# Substitutions in a minibinder against a DUF507 family protein

The target was a DUF507 family protein from unclassified Deltaproteobacteria.

Target sequence: MKLYSSKIKPIAQEMTRALINQEAIEVDDGKAAEVELDIESTLKEYLRFDREINDEARALVEKRGLDYSAFGRTKRDLAKRENFGIGEDALAWIMDQLIELLLYTPHVEEVYFEDNKLRLVIRPILRKHMEVDEDLDEEVRKRIKNLSEGSTSWDIKYEQVMKDMKRRKGLED

Starting binder sequence: MSLKEERREKKELLIARLEEEGYDISSKSKNGATYDDYPSLSMLAFAFGFNSDEKYKEIKKEIFS

Modelled complex:
């Protein structure tokens, strides 16, 4: 599960509307845009932390003389050590930060939902926008189902179609 | 007391306890940010490099339990 920079604005807009419409939070007139910017800033800072962990993992792989195939494990170990949520843990980690944001920002007048009820509003919105790679994987598999999975031809086609789909959707880091 | 007032007071208490324990949160983080730039305690602790510290976790658990 991954947060793309192009999803930050849609998430912030949908989340602010949902929280206000479900009466989870109270926001004074004209402050909804400020709450959207608060959510955007929190999501942008998550991406900044993710880049820092990436850079640390790359440096550690190189310093230890490991093959680059060790990058994924090295990143996961660093994130766990730092109590930073990535992959399957990213959604829960970001959701906890957004709950803290709502409770601390001066642009939210009151919070009426307890944490668990806030999660019921926040989780589906985050999941929808962060399951992009999983959704694309299913679509690519549908488009190339006539090739034998596990073959060199399949691997080449899978990566080609996946890259093309990401480009068309603006999902480039 | 509202949920926001209660959580703000707990955050201020945590910050005071961290300073008492010798954490340097009055300086800028590695990225040049200050503690006021982070409404999230986990992001604050990550930016200042102590999110994984056992003493920090114990203090946070004590205050937010």
């Amino acid at each position: 599960m991954k947060l793309y920079s192009s999803k930050i604005k849609p998430i912030a807009q949908e989340m602010t509307r949902a929280l206000i419409n479900q009466e989870a939070i109270e926001v004074d007139d004209g402050k909804a845009a400020e709450v959207e910017l608060d959510i955007e800033s929190t999501l942008k800072e998550y991406l900044r932390f993710d880049r820092e962990i990436n850079d640390e993992a790359r440096a550690l792989v190189e310093k230890r003389g490991l093959d680059y195939s060790a990058f994924g494990r090295t990143k996961r170990d660093l994130a766990k050590r730092e109590n930073f949520g990535i992959g399957e843990d990213a959604l829960a980690w970001i959701m906890d930060q957004l709950i803290e944001l709502l409770l601390y920002t001066p642009h939210v007048e009151e919070v009426y939902f307890e944490d668990n009820k806030l999660r019921l509003v926040i989780r589906p919105i985050l999941r929808k926008h962060m399951e992009v790679d999983e959704d694309l994987d299913e679509e690519v598999r549908k488009r190339i189902k006539n090739l034998s999975e596990g073959s060199t031809s399949w691997d080449i086609k899978y990566e080609q179609v996946m890259k093309d789909m990401k480009r068309r959707k603006g999902l480039e880091d | 007391m509202s949920l926001k007032e209660e959580r703000r007071e707990k955050k201020e208490l945590l910050i005071a306890r961290l300073e008492e324990e010798g954490y340097d949160i009055s300086s800028k983080s590695k990225n040049g940010a200050t503690y006021d730039d982070y409404p999230s305690l986990s992001m604050l602790a990550f930016a200042f490099g102590f999110n994984s510290d056992e003493k920090y976790k114990e203090i946070k658990k004590e205050i937010f339990s």

All structures and outcomes described here were computed, and none was confirmed by experiment.

## 1. Y35->R + S42->D

In the Y35->R + S42->D mutant, the predicted interaction with the target was stronger than in the starting design. Binder position 35, in a loop, made no lasting contact with the target as either residue. In helix 2, S42 had only grazed target W93, Q97 and E100, and D42 remained similarly peripheral while also approaching target N83. Nearby, binder S40 gained a hydrogen bond to target E100. This may have helped, but the gain could not be assigned to either substitution. The mutant became the reference, the design on which the next changes were made.

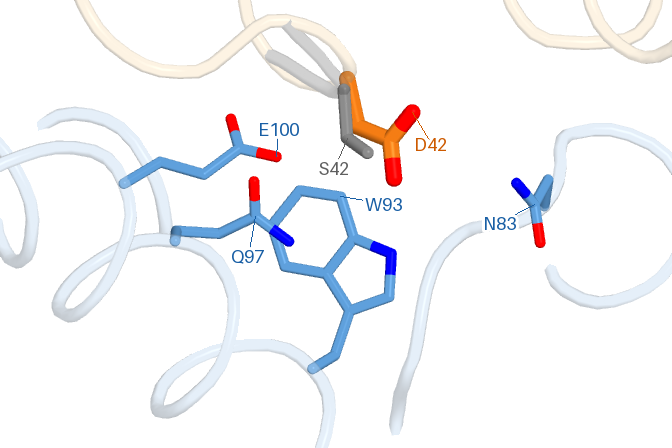
Binder S42->D beside target N83, W93, Q97 and E100, with the old side chain in gray, the new one in orange and target residues in blue. Here and below, any dashes link polar atoms that lie close in one sampled model; the discussion ignores those that don't recur across predictions.

## 2. F46->L

With F46->L, predicted binding improved over the reference. In binder helix 2, F46 had packed against target F49, I53 and F84. The leucine kept F49 and F84 but exchanged I53 for W93, suggesting that a smaller, branched hydrophobic side chain fitted better among these aromatic rings. Binder S40 now rested against target E100 without hydrogen bonding to it, and binder R7 lost a backbone hydrogen bond to target Y104. L46 was carried forward.

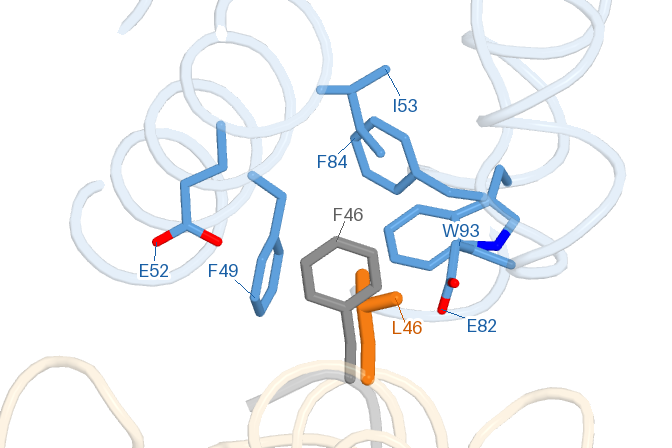
Binder F46->L with target F49, E52, I53, E82, F84 and W93.

## 3. M43->G + N51->E

Predicted binding after M43->G + N51->E was far worse than that of the reference. M43, in binder helix 2, had lain against target T42, E45, Y46, F49, W93 and Q97, while the loop residue N51 had hydrogen bonded to the backbone of target E82 and N83. The mutant could not be placed on the target with confidence, so its contacts were unknown. Glycine removed a well-packed side chain, and glutamate replaced a hydrogen-bond donor with a negative charge near target E82. Either could have been responsible, and neither was kept.

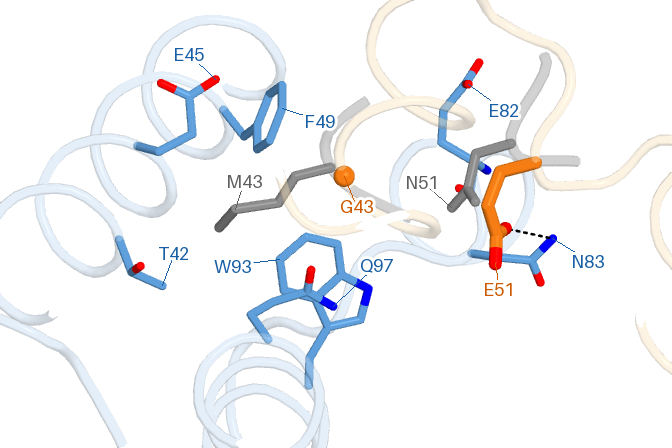
Binder M43->G + N51->E with target T42, E45, F49, E82, N83, W93 and Q97.

## 4. R7->Y + K60->Y

With R7->Y + K60->Y adopted, the target was predicted to be held more tightly. In binder helix 1, R7 had packed against target L103 and Y104. The tyrosine preserved that packing, extended it to target E100 and hydrogen bonded to the same glutamate. In helix 3, K60 had hardly reached E100, whereas Y60 formed a hydrogen bond with it. Binder L3 also settled against target V111.

Tyrosine combines a flat packing surface with a hydroxyl donor, which plausibly suited a carboxylate beside hydrophobic residues. The substitutions were not tested separately, and both entered the reference.

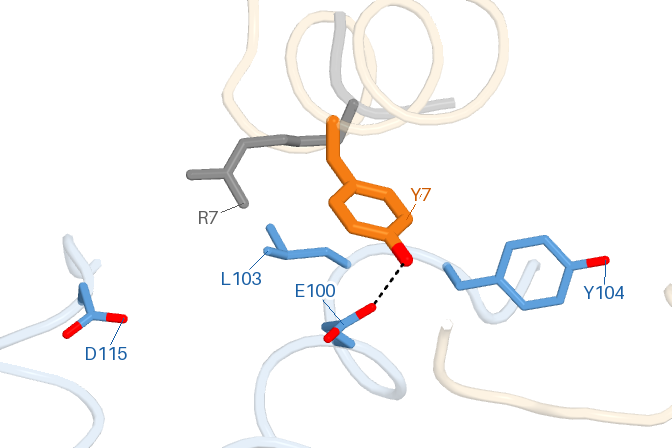
Binder R7->Y with target E100, L103, Y104 and D115.

## 5. Y7->H + L41->K

The predicted affinity of the Y7->H + L41->K mutant came out far behind the reference. Binder H7 still packed against target E100 and L103, but lost the hydrogen bond to E100 and the contact with target Y104. In helix 2, K41 preserved the backbone hydrogen bond that L41 had made to E100, and added packing and a salt bridge there. Binder D42 also gained a hydrogen bond to target Q97. The new polar contacts evidently did not offset the cost of losing the tyrosine, the leucine or both. The reference was unchanged.

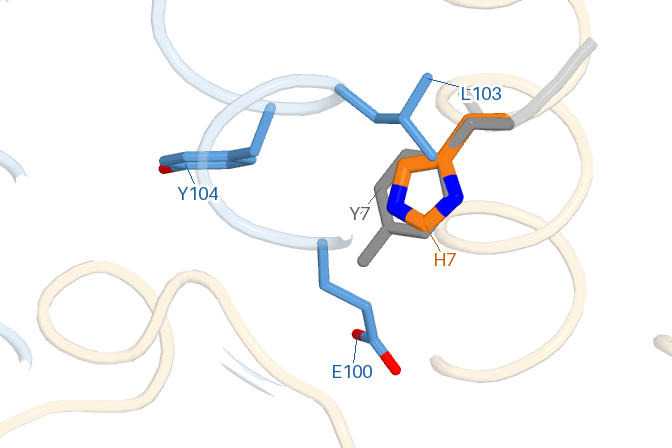
Binder Y7->H with target E100, L103 and Y104.

## 6. M43->Y

M43->Y was predicted to disfavor complex formation. The tyrosine touched the same target residues as the methionine and added hydrogen bonds to the backbone of target T42 and Y46. Binder D42 also engaged target W93 and Q97 more closely. However, binder S40 lost its packing against target E100, and binder A47 its packing against target F49. The bulky, rigid ring may have shifted helix 2 in a site that flexible methionine filled more comfortably. M43 was retained.

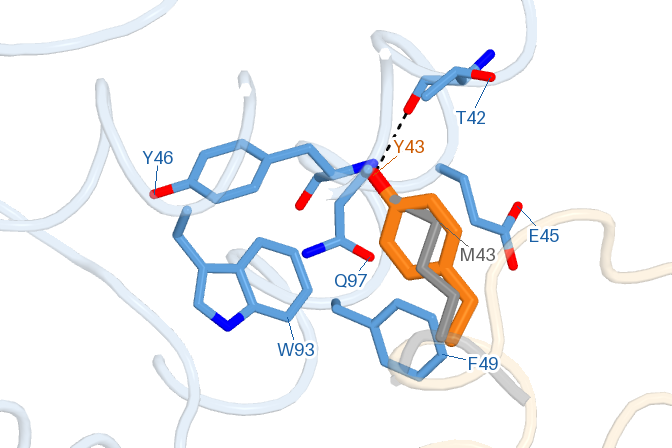
Binder M43->Y with target T42, E45, Y46, F49, W93 and Q97.

## 7. Y7->Q + K11->R

In the Y7->Q + K11->R mutant, the predicted interaction with the target was roughly preserved. Binder Q7 kept only the packing against target L103, giving up E100 and Y104, and binder S40 also lost its packing against E100. One turn along helix 1, R11 rested against target Y104 as K11 had. The contacts did not explain why these losses were tolerated. Arginine may have compensated, or the tyrosine contacts may have been dispensable. Neither substitution was carried forward.

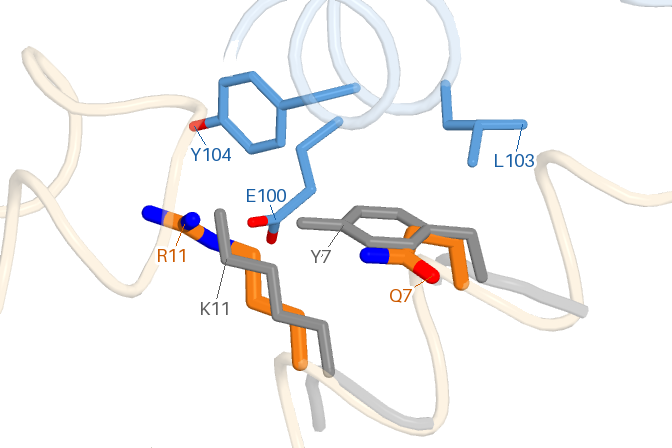
Binder Y7->Q + K11->R with target E100, L103 and Y104.

## 8. D42->Y + N51->A

With D42->Y + N51->A, predicted binding deteriorated sharply. Binder D42 had been in only faint contact with target W93 and Q97, and Y42 packed against Q97. Binder A51, whose side chain cannot hydrogen bond, lost the links to the backbone of target E82 and N83 and merely brushed those residues. Release of this target loop was a plausible cause, consistent with mutant 3, although a penalty from the bulky Y42 could not be excluded. Both substitutions were discarded.

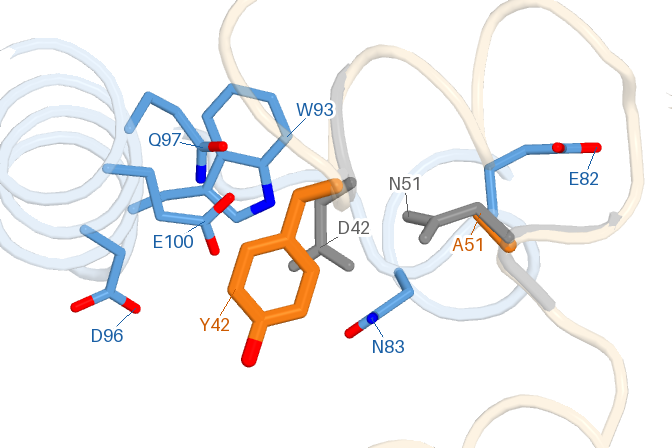
Binder D42->Y + N51->A with target E82, N83, W93, D96, Q97 and E100.

## 9. S40->K

Predicted binding after S40->K was much worse than that of the reference. S40, in the binder loop just before helix 2, had hydrogen bonded to target Q97 and packed against Q97 and E100. The lysine kept the packing and reached target D96, but lost the hydrogen bond and formed no salt bridge with either acid. Binder Y38 gained a hydrogen bond to target R48, which was not enough to compensate. The site appeared to need a short, well-placed hydroxyl more than a complementary charge, and S40 was retained.

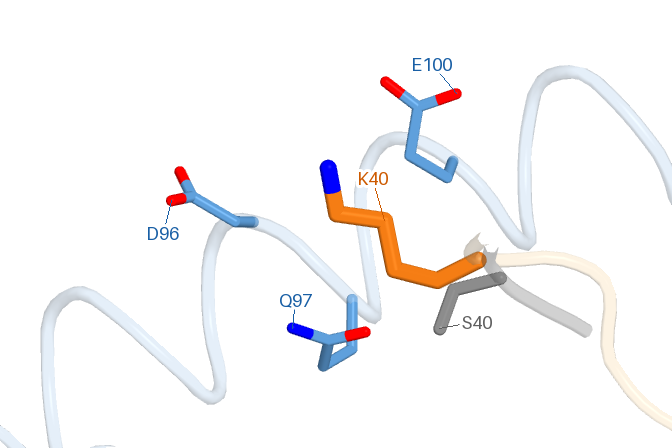
Binder S40->K with target D96, Q97 and E100.

## 10. A47->G

With A47->G in place, the target was expected to be held more tightly. In binder helix 2, A47 had packed against target F49, which the glycine scarcely touched. Binder D42 gained a hydrogen bond to target Q97, while also coming close to the like charge of target E100. In the binder loop, N31 and Y38 lost their packing against target R48 and E45, respectively. Glycine usually destabilizes helices, but removing the methyl group may have let this one seat better beside F49. The mutant became the reference.

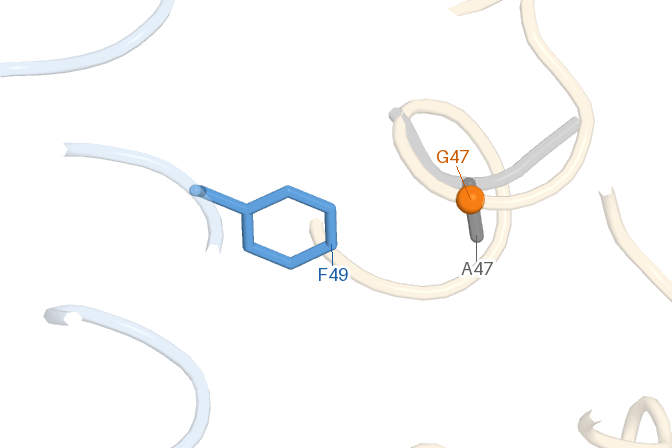
Binder A47->G with target F49.

## 11. N31->P

The computed affinity of the N31->P mutant fell behind the reference. The binder loop residue N31 had lain at the fringe of target E45, R48 and E52, and P31 was equally marginal beside R48 and F49. Binder D42 gained packing against target W93. These small changes did not account for the decline, though proline may have constrained the loop unfavorably. N31 was kept.

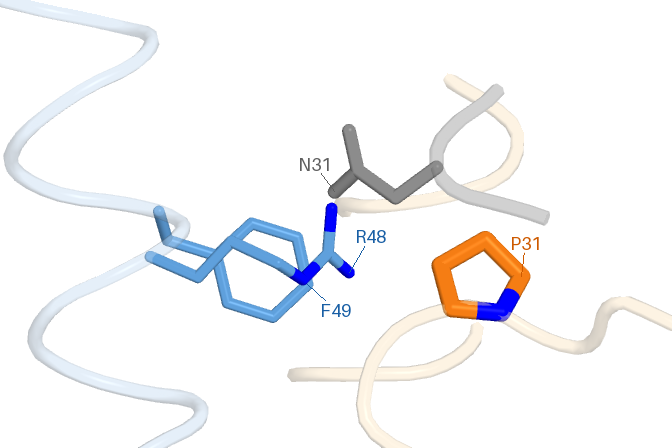
Binder N31->P with target R48 and F49, shown with the old binder superimposed on the new pose.

## 12. P39->I

P39->I likely disfavored complex formation in the model. The binder loop residue P39 had packed against target T42 and L101, and isoleucine kept both while also reaching target S41. However, binder M43 lost contact with target T42 and Y46. The branched side chain, or the loss of proline's backbone rigidity, may have disturbed the seating of the methionine. P39 was retained.

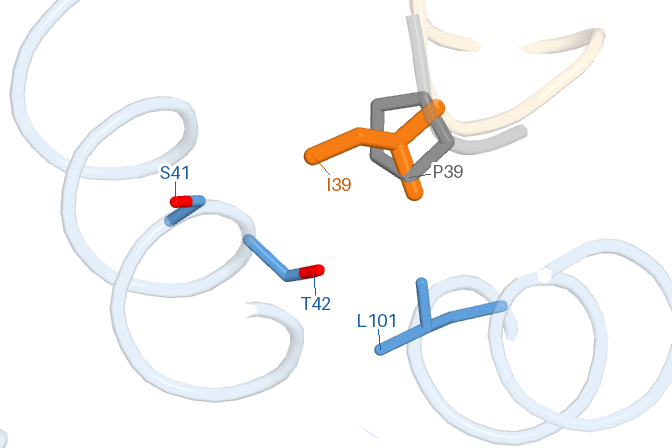
Binder P39->I with target S41, T42 and L101.

## 13. L3->V + Y7->F

In the L3->V + Y7->F mutant, the predicted interaction with the target was weakened. In binder helix 1, the shorter V3 no longer packed against target V111 and only skirted L103 and E110. F7 maintained the packing against target E100, L103 and Y104 but lacked the hydroxyl that had bonded to E100. Binder P39 lost target L101, while binder Y38 gained packing against target E45 and F49, and binder L41 against E100. Either substitution could have contributed, although mutant 7 had lost the same hydrogen bond without a net penalty. Neither was adopted.

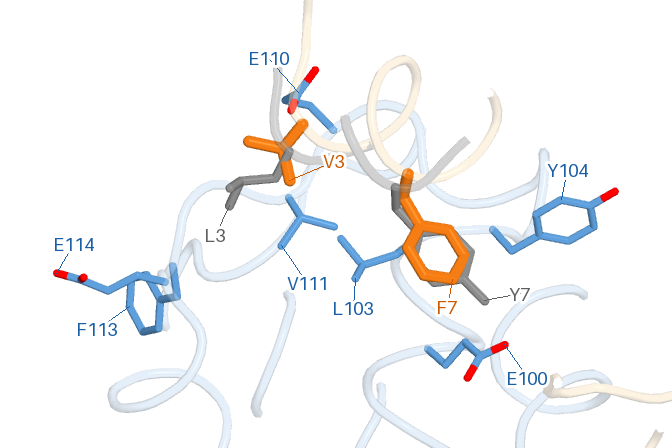
Binder L3->V + Y7->F with target E100, L103, Y104, E110, V111, F113 and E114.

## 14. Y7->L + D42->E

With Y7->L + D42->E, predicted binding dropped well below the reference. Binder L7 packed against target L103 and Y104 but lost all contact with E100. The longer E42 kept the hydrogen bond to target Q97, no longer lay close to E100, and both packed against and hydrogen bonded to target W93. Binder Y38 gained packing against target E45 and F49, but binder L3 and K4 lost target V111, and P39 lost target L101. These scattered changes suggested a less favorable seating of the binder, attributable to neither substitution alone. The reference stood.

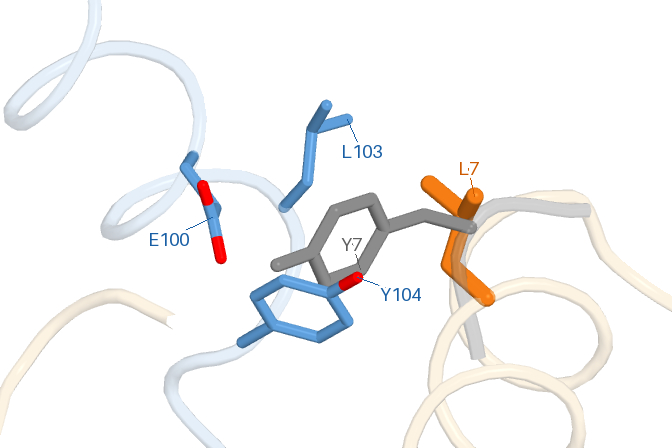
Binder Y7->L with target E100, L103 and Y104.

## 15. M43->G + L46->R

Modelled binding after M43->G + L46->R was far poorer than that of the reference. Binder G43 retained none of the methionine's contacts. R46 still packed against target F49, formed a salt bridge with target E82 and hydrogen bonded to the backbone of E82 and N83, but gave up the leucine's packing against F84 and W93. Among other shifts, binder K11 lost target Y104, and binder P39 lost target T42 and L101. Polar contacts apparently could not replace the hydrophobic packing of helix 2, and both substitutions were rejected.

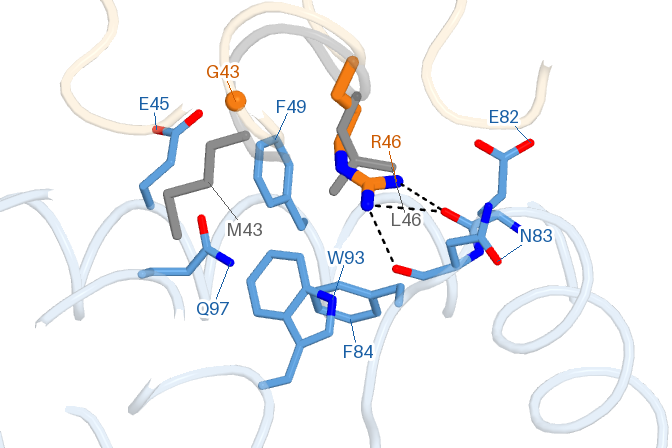
Binder M43->G + L46->R with target E45, F49, E82, N83, F84, W93 and Q97.

## 16. G47->K

With G47->K, the target was predicted to be held much more weakly. Binder K47 packed against target F49, which glycine had hardly reached, but placed a positive charge near target R48. Binder P39 lost target T42 and L101, while binder R35 formed salt bridges with target E34 and D38 and packed against L37. Bulk and charge repulsion may together have displaced the binder, in keeping with the preference for glycine over alanine. G47 was retained.

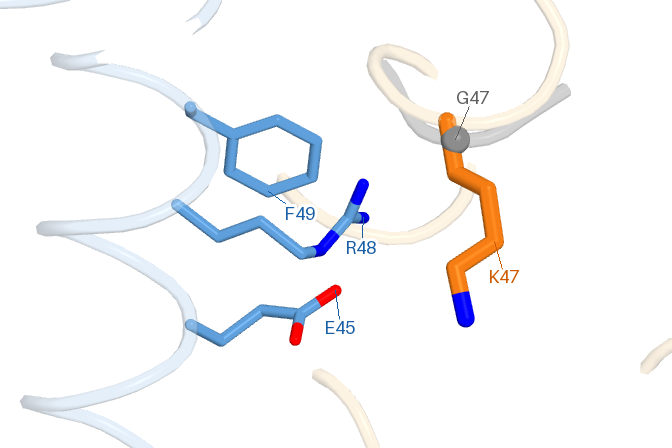
Binder G47->K with target E45, R48 and F49.

## Final design and features favored by the target

The best design was mutant 10, which carried R7->Y + Y35->R + S42->D + F46->L + A47->G + K60->Y. Its interface was modelled with confidence, and its predicted binding was far better than that of the starting design.

Final binder sequence: MSLKEEYREKKELLIARLEEEGYDISSKSKNGATRDDYPSLDMLALGFGFNSDEKYKEIYKEIFS

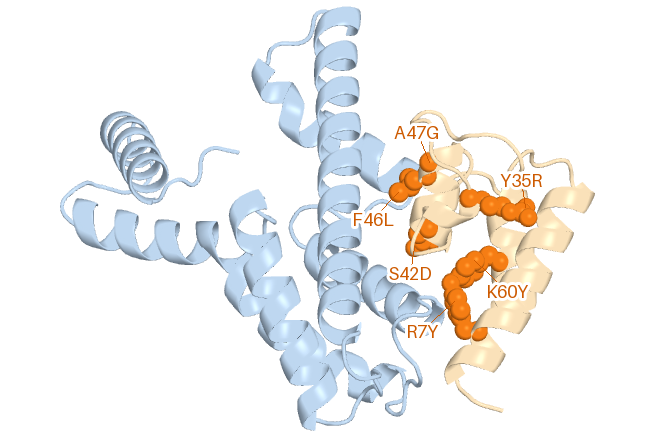
The final complex, with the target in pale blue, the binder in pale orange and side chains that differ from the starting design as orange spheres.

The predictions favored a compact hydrophobic face on binder helix 2, with flexible methionine at 43 and leucine at 46 against the aromatic patch formed by target Y46, F49, F84 and W93, and glycine at 47. Around it, they favored binder P39 against target T42 and L101, and a small hydrogen-bonding serine at 40 facing target Q97. Binder D42 near Q97 and N51 at the backbone of target E82 and N83 also belonged to the preferred arrangement, although neither position was varied alone.

Binder helix 1 provided a second contact region. K4, which was never substituted, hydrogen bonded to the backbone of target L102, L103, T105 and V108, while binder L3 packed against target V111, and Y7 and K11 against target Y104. Tyrosine at 7 also bonded to target E100, but Q7 with R11 performed comparably. Binder R35 and Y60 made no steady contact in the final model, so their value remained uncertain.

The predictions argued against lysine at binder positions 40 and 47, tyrosine at 43, isoleucine at 39 and proline at 31, and against combinations that removed the M43 or N51 side chain. Added salt bridges and hydrogen bonds repeatedly failed to improve predicted binding when existing packing was lost.